The target is the flagellar rod protein FlaI from Vibrio sp. 10N.286.49.B3, or possibly one domain of it: MDELNQLRDLDHQLMTKLHQSEINSEEISVLVDTREQRLNSILSKLAQDPSLKSCPQWHEAVVRTKTLLELMESETQRAGQALVKYRHGNKSVQQYKKFL

The starting binder is a nanobody, numbered sequentially along its chain: QVKLEESGGGSVQAGGSLRLSCAASGHTYEEYLMGWFRQVPGKEREGVARIYSVGGYAWYADSVRDRFTISQDNAKNTVYLQMNSLKLEDTAIYYCTLDTGGGYEDGGWGEVWGQGTQVTVSS

In silico complex, binder last:
């Protein structure tokens, strides 16, 4: 579904920016906030239709969520303390784990 | 079933090199996360290197960042860990892992772990 494809595009954008030699923490912050909004919308639909857990795009989104958590934690020291807030306070990631 | 076939490892003197490989089979997902964790007896497992299947995104523990390189083959189900300039502190059991987003009904992230490969670095 289109929301999962939009999330995929956003996630690849995040991965690209997190691999840059200089990380712009304000830019990452905006993308993470956007990601939270999109993931919350997807989780609401999943609650209404749990069969979405069976689609490959959902499994891929699960992998990318873990990938981004690991990548942000790995790159937090390069990007400074701004990324620590997103690691600890990302609400949609915590709610996402409830569907695991 | 999903299987991980690990190879490589062994004993080497400090400053030497080793190459680990891990081949995943039994899954059909295009997007997945592979890599290595390592464990020194009596300590918790720690991440070493990770690679995402699309786009070539890899990242490393700070302790290995400039010495280890993770890569994947053209078929994208086999990953390699090139370990250069090995130190005594790199001695551990190295576990290949695969995440495909499956298996979450069991209360976990759906990671598959290999049996582990001993790497021993001596002076």
């Amino acid at each position: 579904m289109d929301e999962l494809n939009q999330l995929r595009d956003l996630d690849h954008q995040l991965m690209t920016k997190l691999h840059q030699s200089e990380i712009n923490s304000e830019e990452i912050s905006v993308l993470v906030d956007t990601r939270e909004q999109r993931l919350n919308s997807i989780l609401s639909k999943l609650a209404q239709d749990p069969s979405l857990k069976s689609c490959p795009q959902w499994h891929e989104a699960v992998v990318r969520t873990k990938t981004l958590l690991e990548l942000m934690e790995s790159e937090t020291q390069r990007a400074g303390q701004a990324l620590v807030k997103y690691r600890h306070g990302n609400k949609s990631v915590q709610q996402y784990k409830k569907f695991l | 079933q999903v299987k991980l076939e690990e190879s490589g490892g062994g004993s080497v003197q400090a400053g030497g090199s080793l190459r680990l490989s891990c081949a995943a089979s039994g899954h059909t997902y295009e997007e997945y996360l592979m890599g290595w964790f390592r464990q020194v007896p009596g300590k918790e497992r720690e991440g070493v290197a990770r690679i995402y299947s699309v786009g070539g995104y890899a990242w490393y523990a700070d302790s290995v960042r400039d010495r280890f390189t993770i890569s994947q083959d053209n078929a994208k189900n086999t990953v390699y860990l090139q370990m250069n300039s090995l130190k005594l502190e790199d001695t551990a059991i190295y576990y290949c892992t695969l995440d495909t987003g499956g298996g979450y009904e069991d209360g976990g992230w759906g990671e598959v772990w290999g049996q582990g490969t001993q790497v021993t670095v001596s002076s």

The site is mostly helical, with hydrophobic residues such as M15, V63 and L71 among charged ones such as R64, K66 and E70. At the start, the binder's Y52, Y57 and W59 in CDR2 cover a stretch from target M15 to S74. Binder E31 forms a salt bridge with target R64, and R50 forms one with E70. From CDR3, D99 and E111 pair with target K66, while W109 lies beside it.

All structures and outcomes here are model predictions, and none has been measured. Each step mutates the baseline, the best design so far, and is compared with it.

## Step 1: positions 33 and 100

L33→Y in CDR1 and T100→S in CDR3 are together predicted to impair binding. The leucine rests against target K66, whereas the tyrosine reaches T67 and hydrogen-bonds to E70. Binder W59 loses its hold on target T67, L71 and S74, so the new ring may be crowding it out. Binder position 100 only grazes the target either way. The baseline stays.

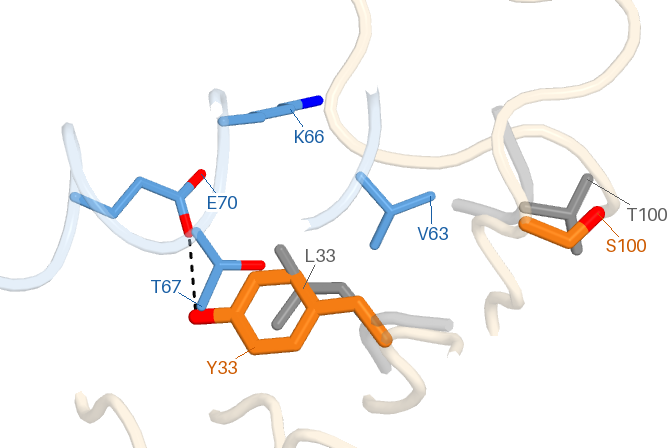
L33→Y and T100→S, with old side chains in gray, new ones in orange, and target V63, K66, T67 and E70 in blue. The close-ups each come from a single predicted structure, whose polar contacts are dashed; the text counts only contacts that most of the models share.

## Step 2: positions 29, 57 and 58

With Y29→S in CDR1, plus Y57→F and A58→T in CDR2, computed binding goes up. S29 gives up the tyrosine's contact with target P56 and H59. F57 still covers target M15, T16 and H19, though without the hydrogen bond to T16, and T58 keeps the backbone bond to H19.

Elsewhere, binder E31 gains a hydrogen bond to target H12 and D99 meets V63, while binder Y52, G101 and W109 lose contacts. No single mutation can take the credit, and all three enter the baseline.

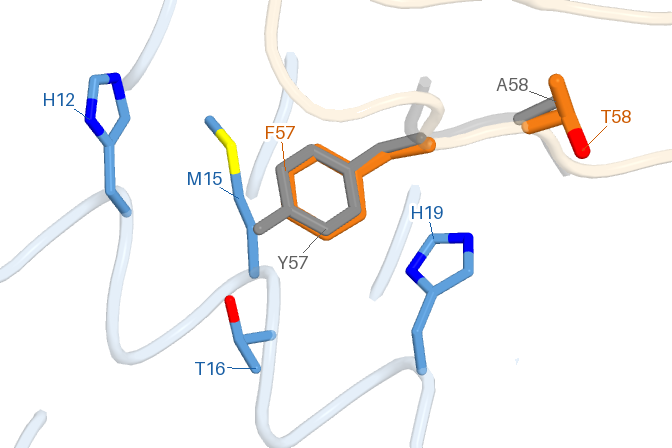
Y57→F and A58→T beside target H12, M15, T16 and H19.

## Step 3: positions 50, 100 and 101

Predicted affinity is far lower with R50→D in CDR2 and T100→F and G101→T in CDR3. The model cannot place this variant reliably. Aspartate would put a negative charge where arginine pairs with target E70, a plausible source of repulsion, though the bulkier CDR3 could also matter. None is kept.

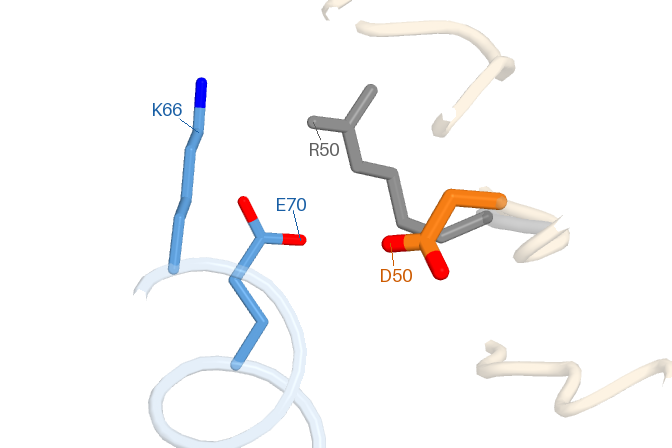
R50→D near target K66 and E70, with the variant laid onto the baseline's pose.

## Step 4: positions 33 and 99

L33→Y, now paired with D99→E in CDR3, ranks far lower. In the baseline, binder L33 and D99 both meet target K66, and enlarging both might crowd that spot. The variant's position is too uncertain to check this, and the pair is dropped.

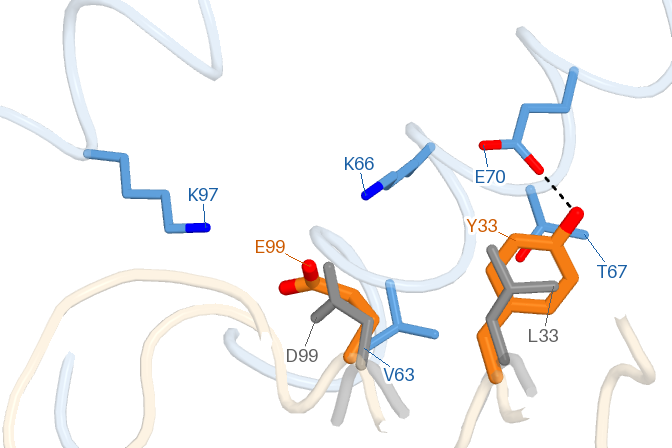
L33→Y and D99→E with target V63, K66, T67, E70 and K97.

## Step 5: positions 50, 99 and 107

Combining R50→K, D99→E and the CDR3 mutation G107→Y is predicted to be very harmful. Yet K50 keeps the salt bridge to target E70, E99 keeps the one to K66, and binder W109 gains contacts. The longer E99 does approach the like charge of target E70, and Y107 finds no lasting partner where glycine skimmed target L100. These changes hardly explain so large a drop. The baseline holds.

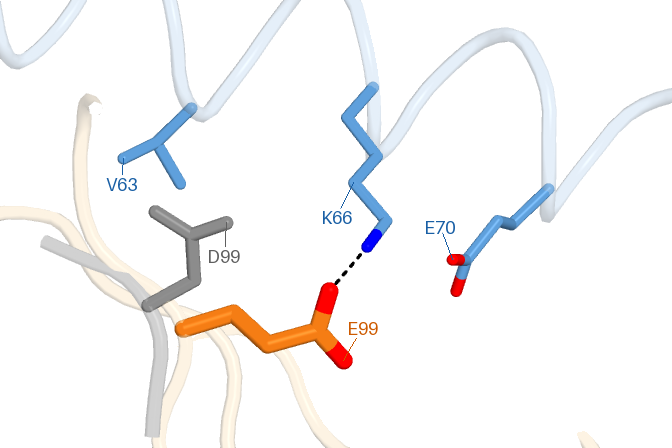
D99→E among target V63, K66 and E70.

## Step 6: position 50

R50→N alone sends computed binding sharply down. The salt bridge to target E70 disappears, the asparagine hydrogen-bonds to T67 instead, and the nanobody docks differently. Since this is the only mutation, the loss belongs to position 50, where arginine's reach and charge probably help fix the orientation. R50 stays.

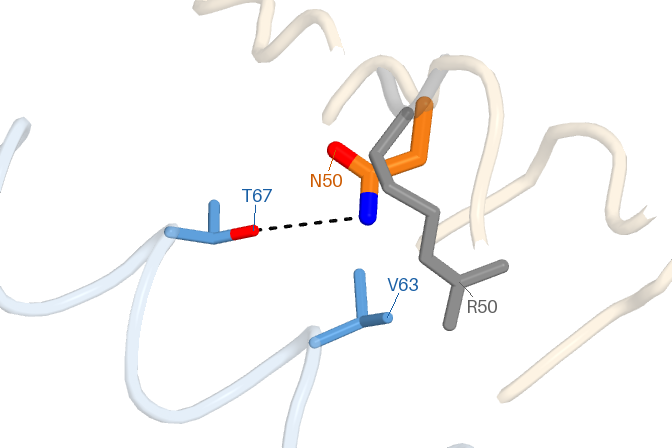
R50→N with target V63 and T67, the old binder laid onto the new pose.

## Step 7: positions 50 and 52

The CDR2 pair R50→Y and Y52→F is predicted to impair binding severely. No dependable docking emerges. Tyrosine cannot replace the ionic pairing with target E70, while F52 retains the kind of ring that lay against M15, R64 and T67. Step 6 makes position 50 the likelier cause. Neither mutation is carried forward.

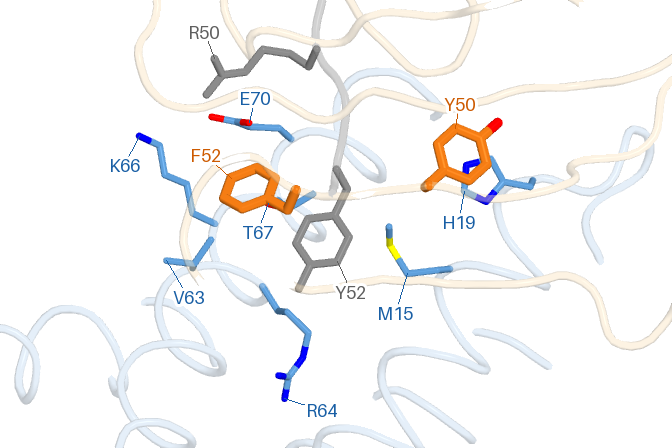
R50→Y and Y52→F with target M15, R64, K66, T67 and E70.

## Step 8: positions 31, 99 and 105

E31→D in CDR1, with D99→P and E105→Y in CDR3, gives much lower predicted affinity. The binding arrangement is unresolved. A shorter acid may fall short of target H12 and R64, both reached by E31. Proline removes the pairing with target K66 and constrains the loop, while binder E105 had little contact to lose. All three are discarded.

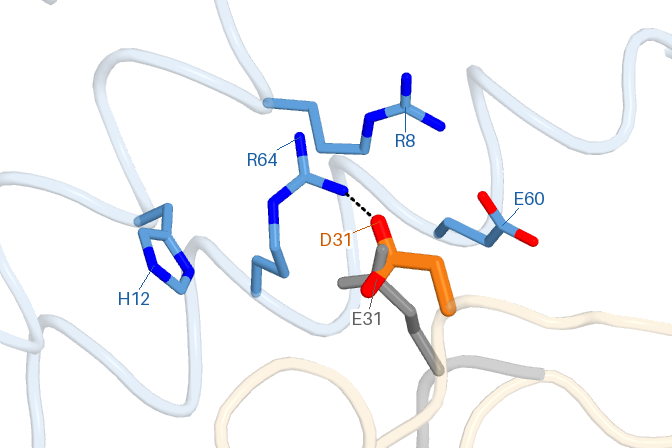
E31→D near target R8, H12, E60 and R64.

## Step 9: position 52

On its own, Y52→F is predicted to improve binding. The ring still lies against target M15, R64 and T67, and binder E31 now nestles against R64 as well as pairing with its charge. The tyrosine hydroxyl made no hydrogen bond to the target, so removing it may spare the cost of burying a polar group. This also points to R50→Y as the trouble in step 7. F52 joins the baseline.

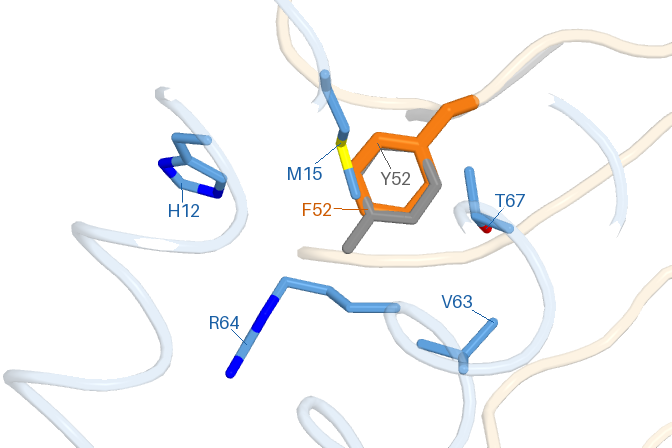
Y52→F surrounded by target H12, M15, V63, R64 and T67.

## Step 10: positions 50, 100 and 101

A variant carrying R50→K, T100→L and G101→F ranks much lower. Lysine again preserves the salt bridge to target E70, and the leucine only brushes V63. F101 spreads over target H59, V62 and L100, but the glycine's backbone hydrogen bond to H59 is gone. Binder D99 leaves target V63 and nears E70, suggesting that the added bulk shifts CDR3. The baseline is unchanged.

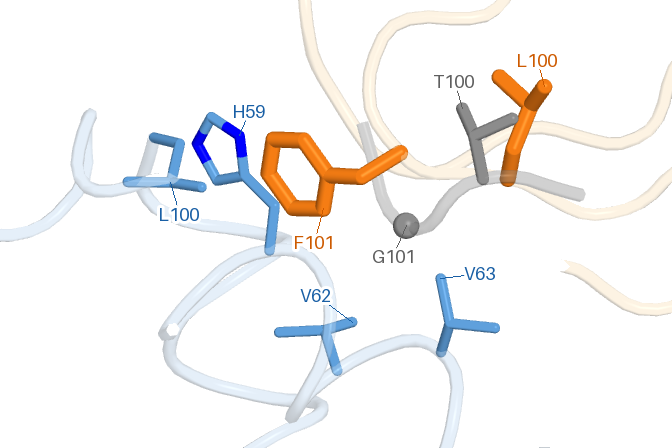
T100→L and G101→F beside target H59, V62, V63 and L100.

## Step 11: positions 100 and 111

Computed binding goes down with T100→G and E111→D, both in CDR3. G100 adds a backbone hydrogen bond to target H59, and D111 retains the salt bridge to K66. However, binder D99 again slips off target V63 toward E70, and that approach of like charges may outweigh the new bond. Neither is adopted.

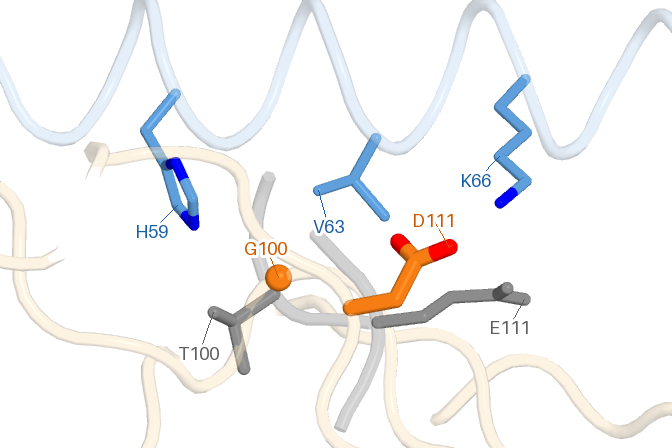
T100→G and E111→D with target H59, V63 and K66.

## Step 12: positions 57, 109 and 111

Together, F57→L in CDR2 and W109→L and E111→R in CDR3 are predicted to be harmful. L57 reaches target M15 and H19 but misses T16. L109 loses the tryptophan's contact with target V62, and R111 cannot pair with the positive K66 as glutamate did. New contacts at binder E30, L33 and F52 apparently fail to compensate, so the baseline stands.

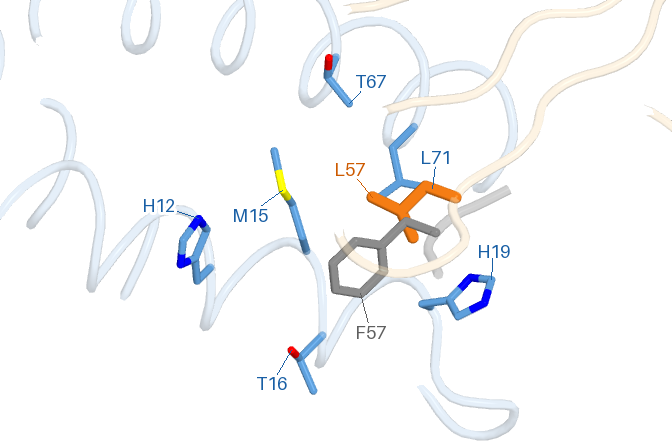
F57→L near target M15, T16 and H19.

## Step 13: positions 31, 52 and 57

E31→Q, F52→T and F57→Y leave predicted affinity far lower. The model settles on no trustworthy pose. Glutamine lacks the charge that pairs with target R64, and threonine is probably too small to span M15, R64 and T67. Y57 was compatible with docking in the starting design, so the other two are likelier causes. None is retained.

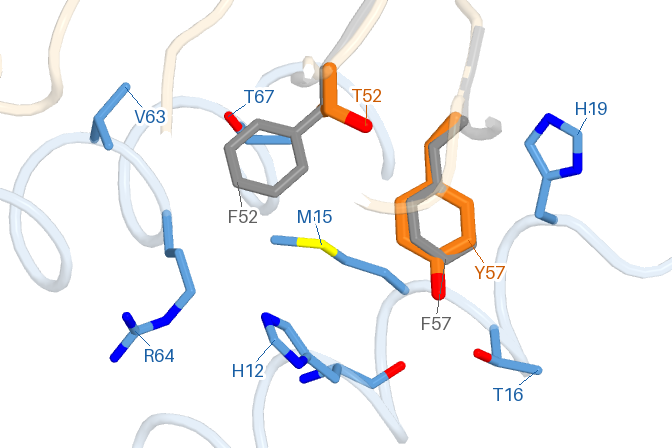
F52→T and F57→Y near target M15, T16, H19, R64 and T67, with the variant laid onto the baseline's pose.

## Step 14: positions 99 and 102

The CDR3 mutations D99→N and G102→K are predicted to be helpful. N99 stays against target V63 but gives up the salt bridge to K66. K102 lies along target H59, which glycine scarcely reached, and binder W109 gains target T65. A neutral residue at 99 may avoid repulsion from target E70, though the two mutations' effects cannot be separated. Both pass into the baseline.

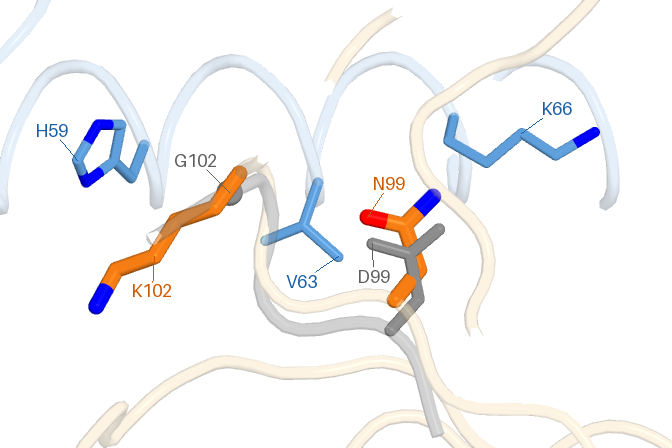
D99→N and G102→K beside target H59, V63 and K66.

## Step 15: position 101

G101→Y in CDR3 ranks lower. The ring settles against target H59, which glycine only skimmed, but binder K102 loses that same contact. Binder N99 also leaves target V63, and W59 loses a hydrogen bond to E70, although L33 and T58 gain contacts. As in step 10, a large ring here seems to displace its neighbours. Glycine stays.

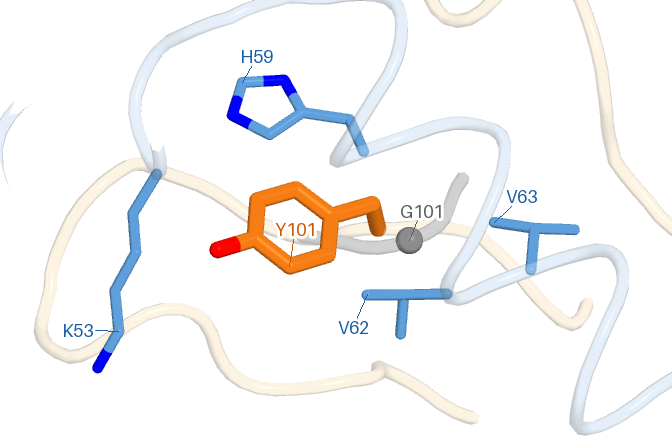
G101→Y with target K53, H59, V62 and V63.

## Step 16: position 102

With K102→T, computed binding is essentially unchanged. Threonine touches target H59 as lysine did, while binder W109 loses contact with target L100. Lysine's charge and length therefore seem dispensable here. The baseline keeps K102.

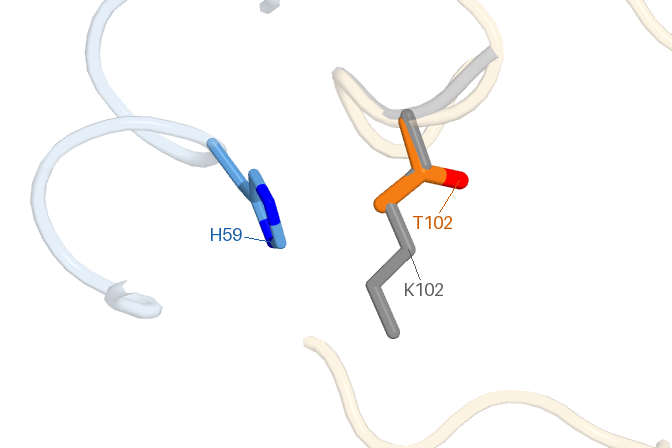
K102→T next to target H59.

## What this target wants from a binder

The best design is the baseline from step 14, carrying Y29→S, Y52→F, Y57→F, A58→T, D99→N and G102→K. It ranks far higher than the start, and its interface is predicted with confidence.

Its sequence is: QVKLEESGGGSVQAGGSLRLSCAASGHTSEEYLMGWFRQVPGKEREGVARIFSVGGFTWYADSVRDRFTISQDNAKNTVYLQMNSLKLEDTAIYYCTLNTGKGYEDGGWGEVWGQGTQVTVSS

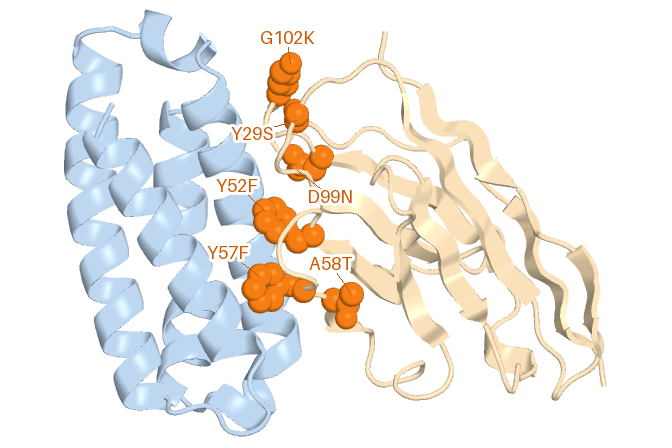
The whole final complex, with the target pale blue, the binder pale orange, and side chains that differ from the start as orange spheres.

The predictions favor an aromatic CDR2: phenylalanine at 52 against target M15, R64 and T67, phenylalanine at 57 over M15, T16 and H19, and W59 across T67, E70, L71 and S74. They also favor arginine at 50, paired with target E70. Every variant replacing it ranks far lower, even with lysine, though only asparagine is tested alone. Binder E31, which engages target H12 and R64, looks worth keeping, but is only ever changed alongside other residues.

In CDR3, the favored design has neutral N99 against target V63, glycine at 101, and lysine or threonine at 102 touching target H59. Binder W109 covers the patch around target V62, L69 and Y96.

The predictions argue against a large ring at 101 and, from combined mutations only, against tyrosine at 33, glutamate at 99 or smaller side chains at the aromatic positions. A new contact is worth weighing against whatever it displaces nearby.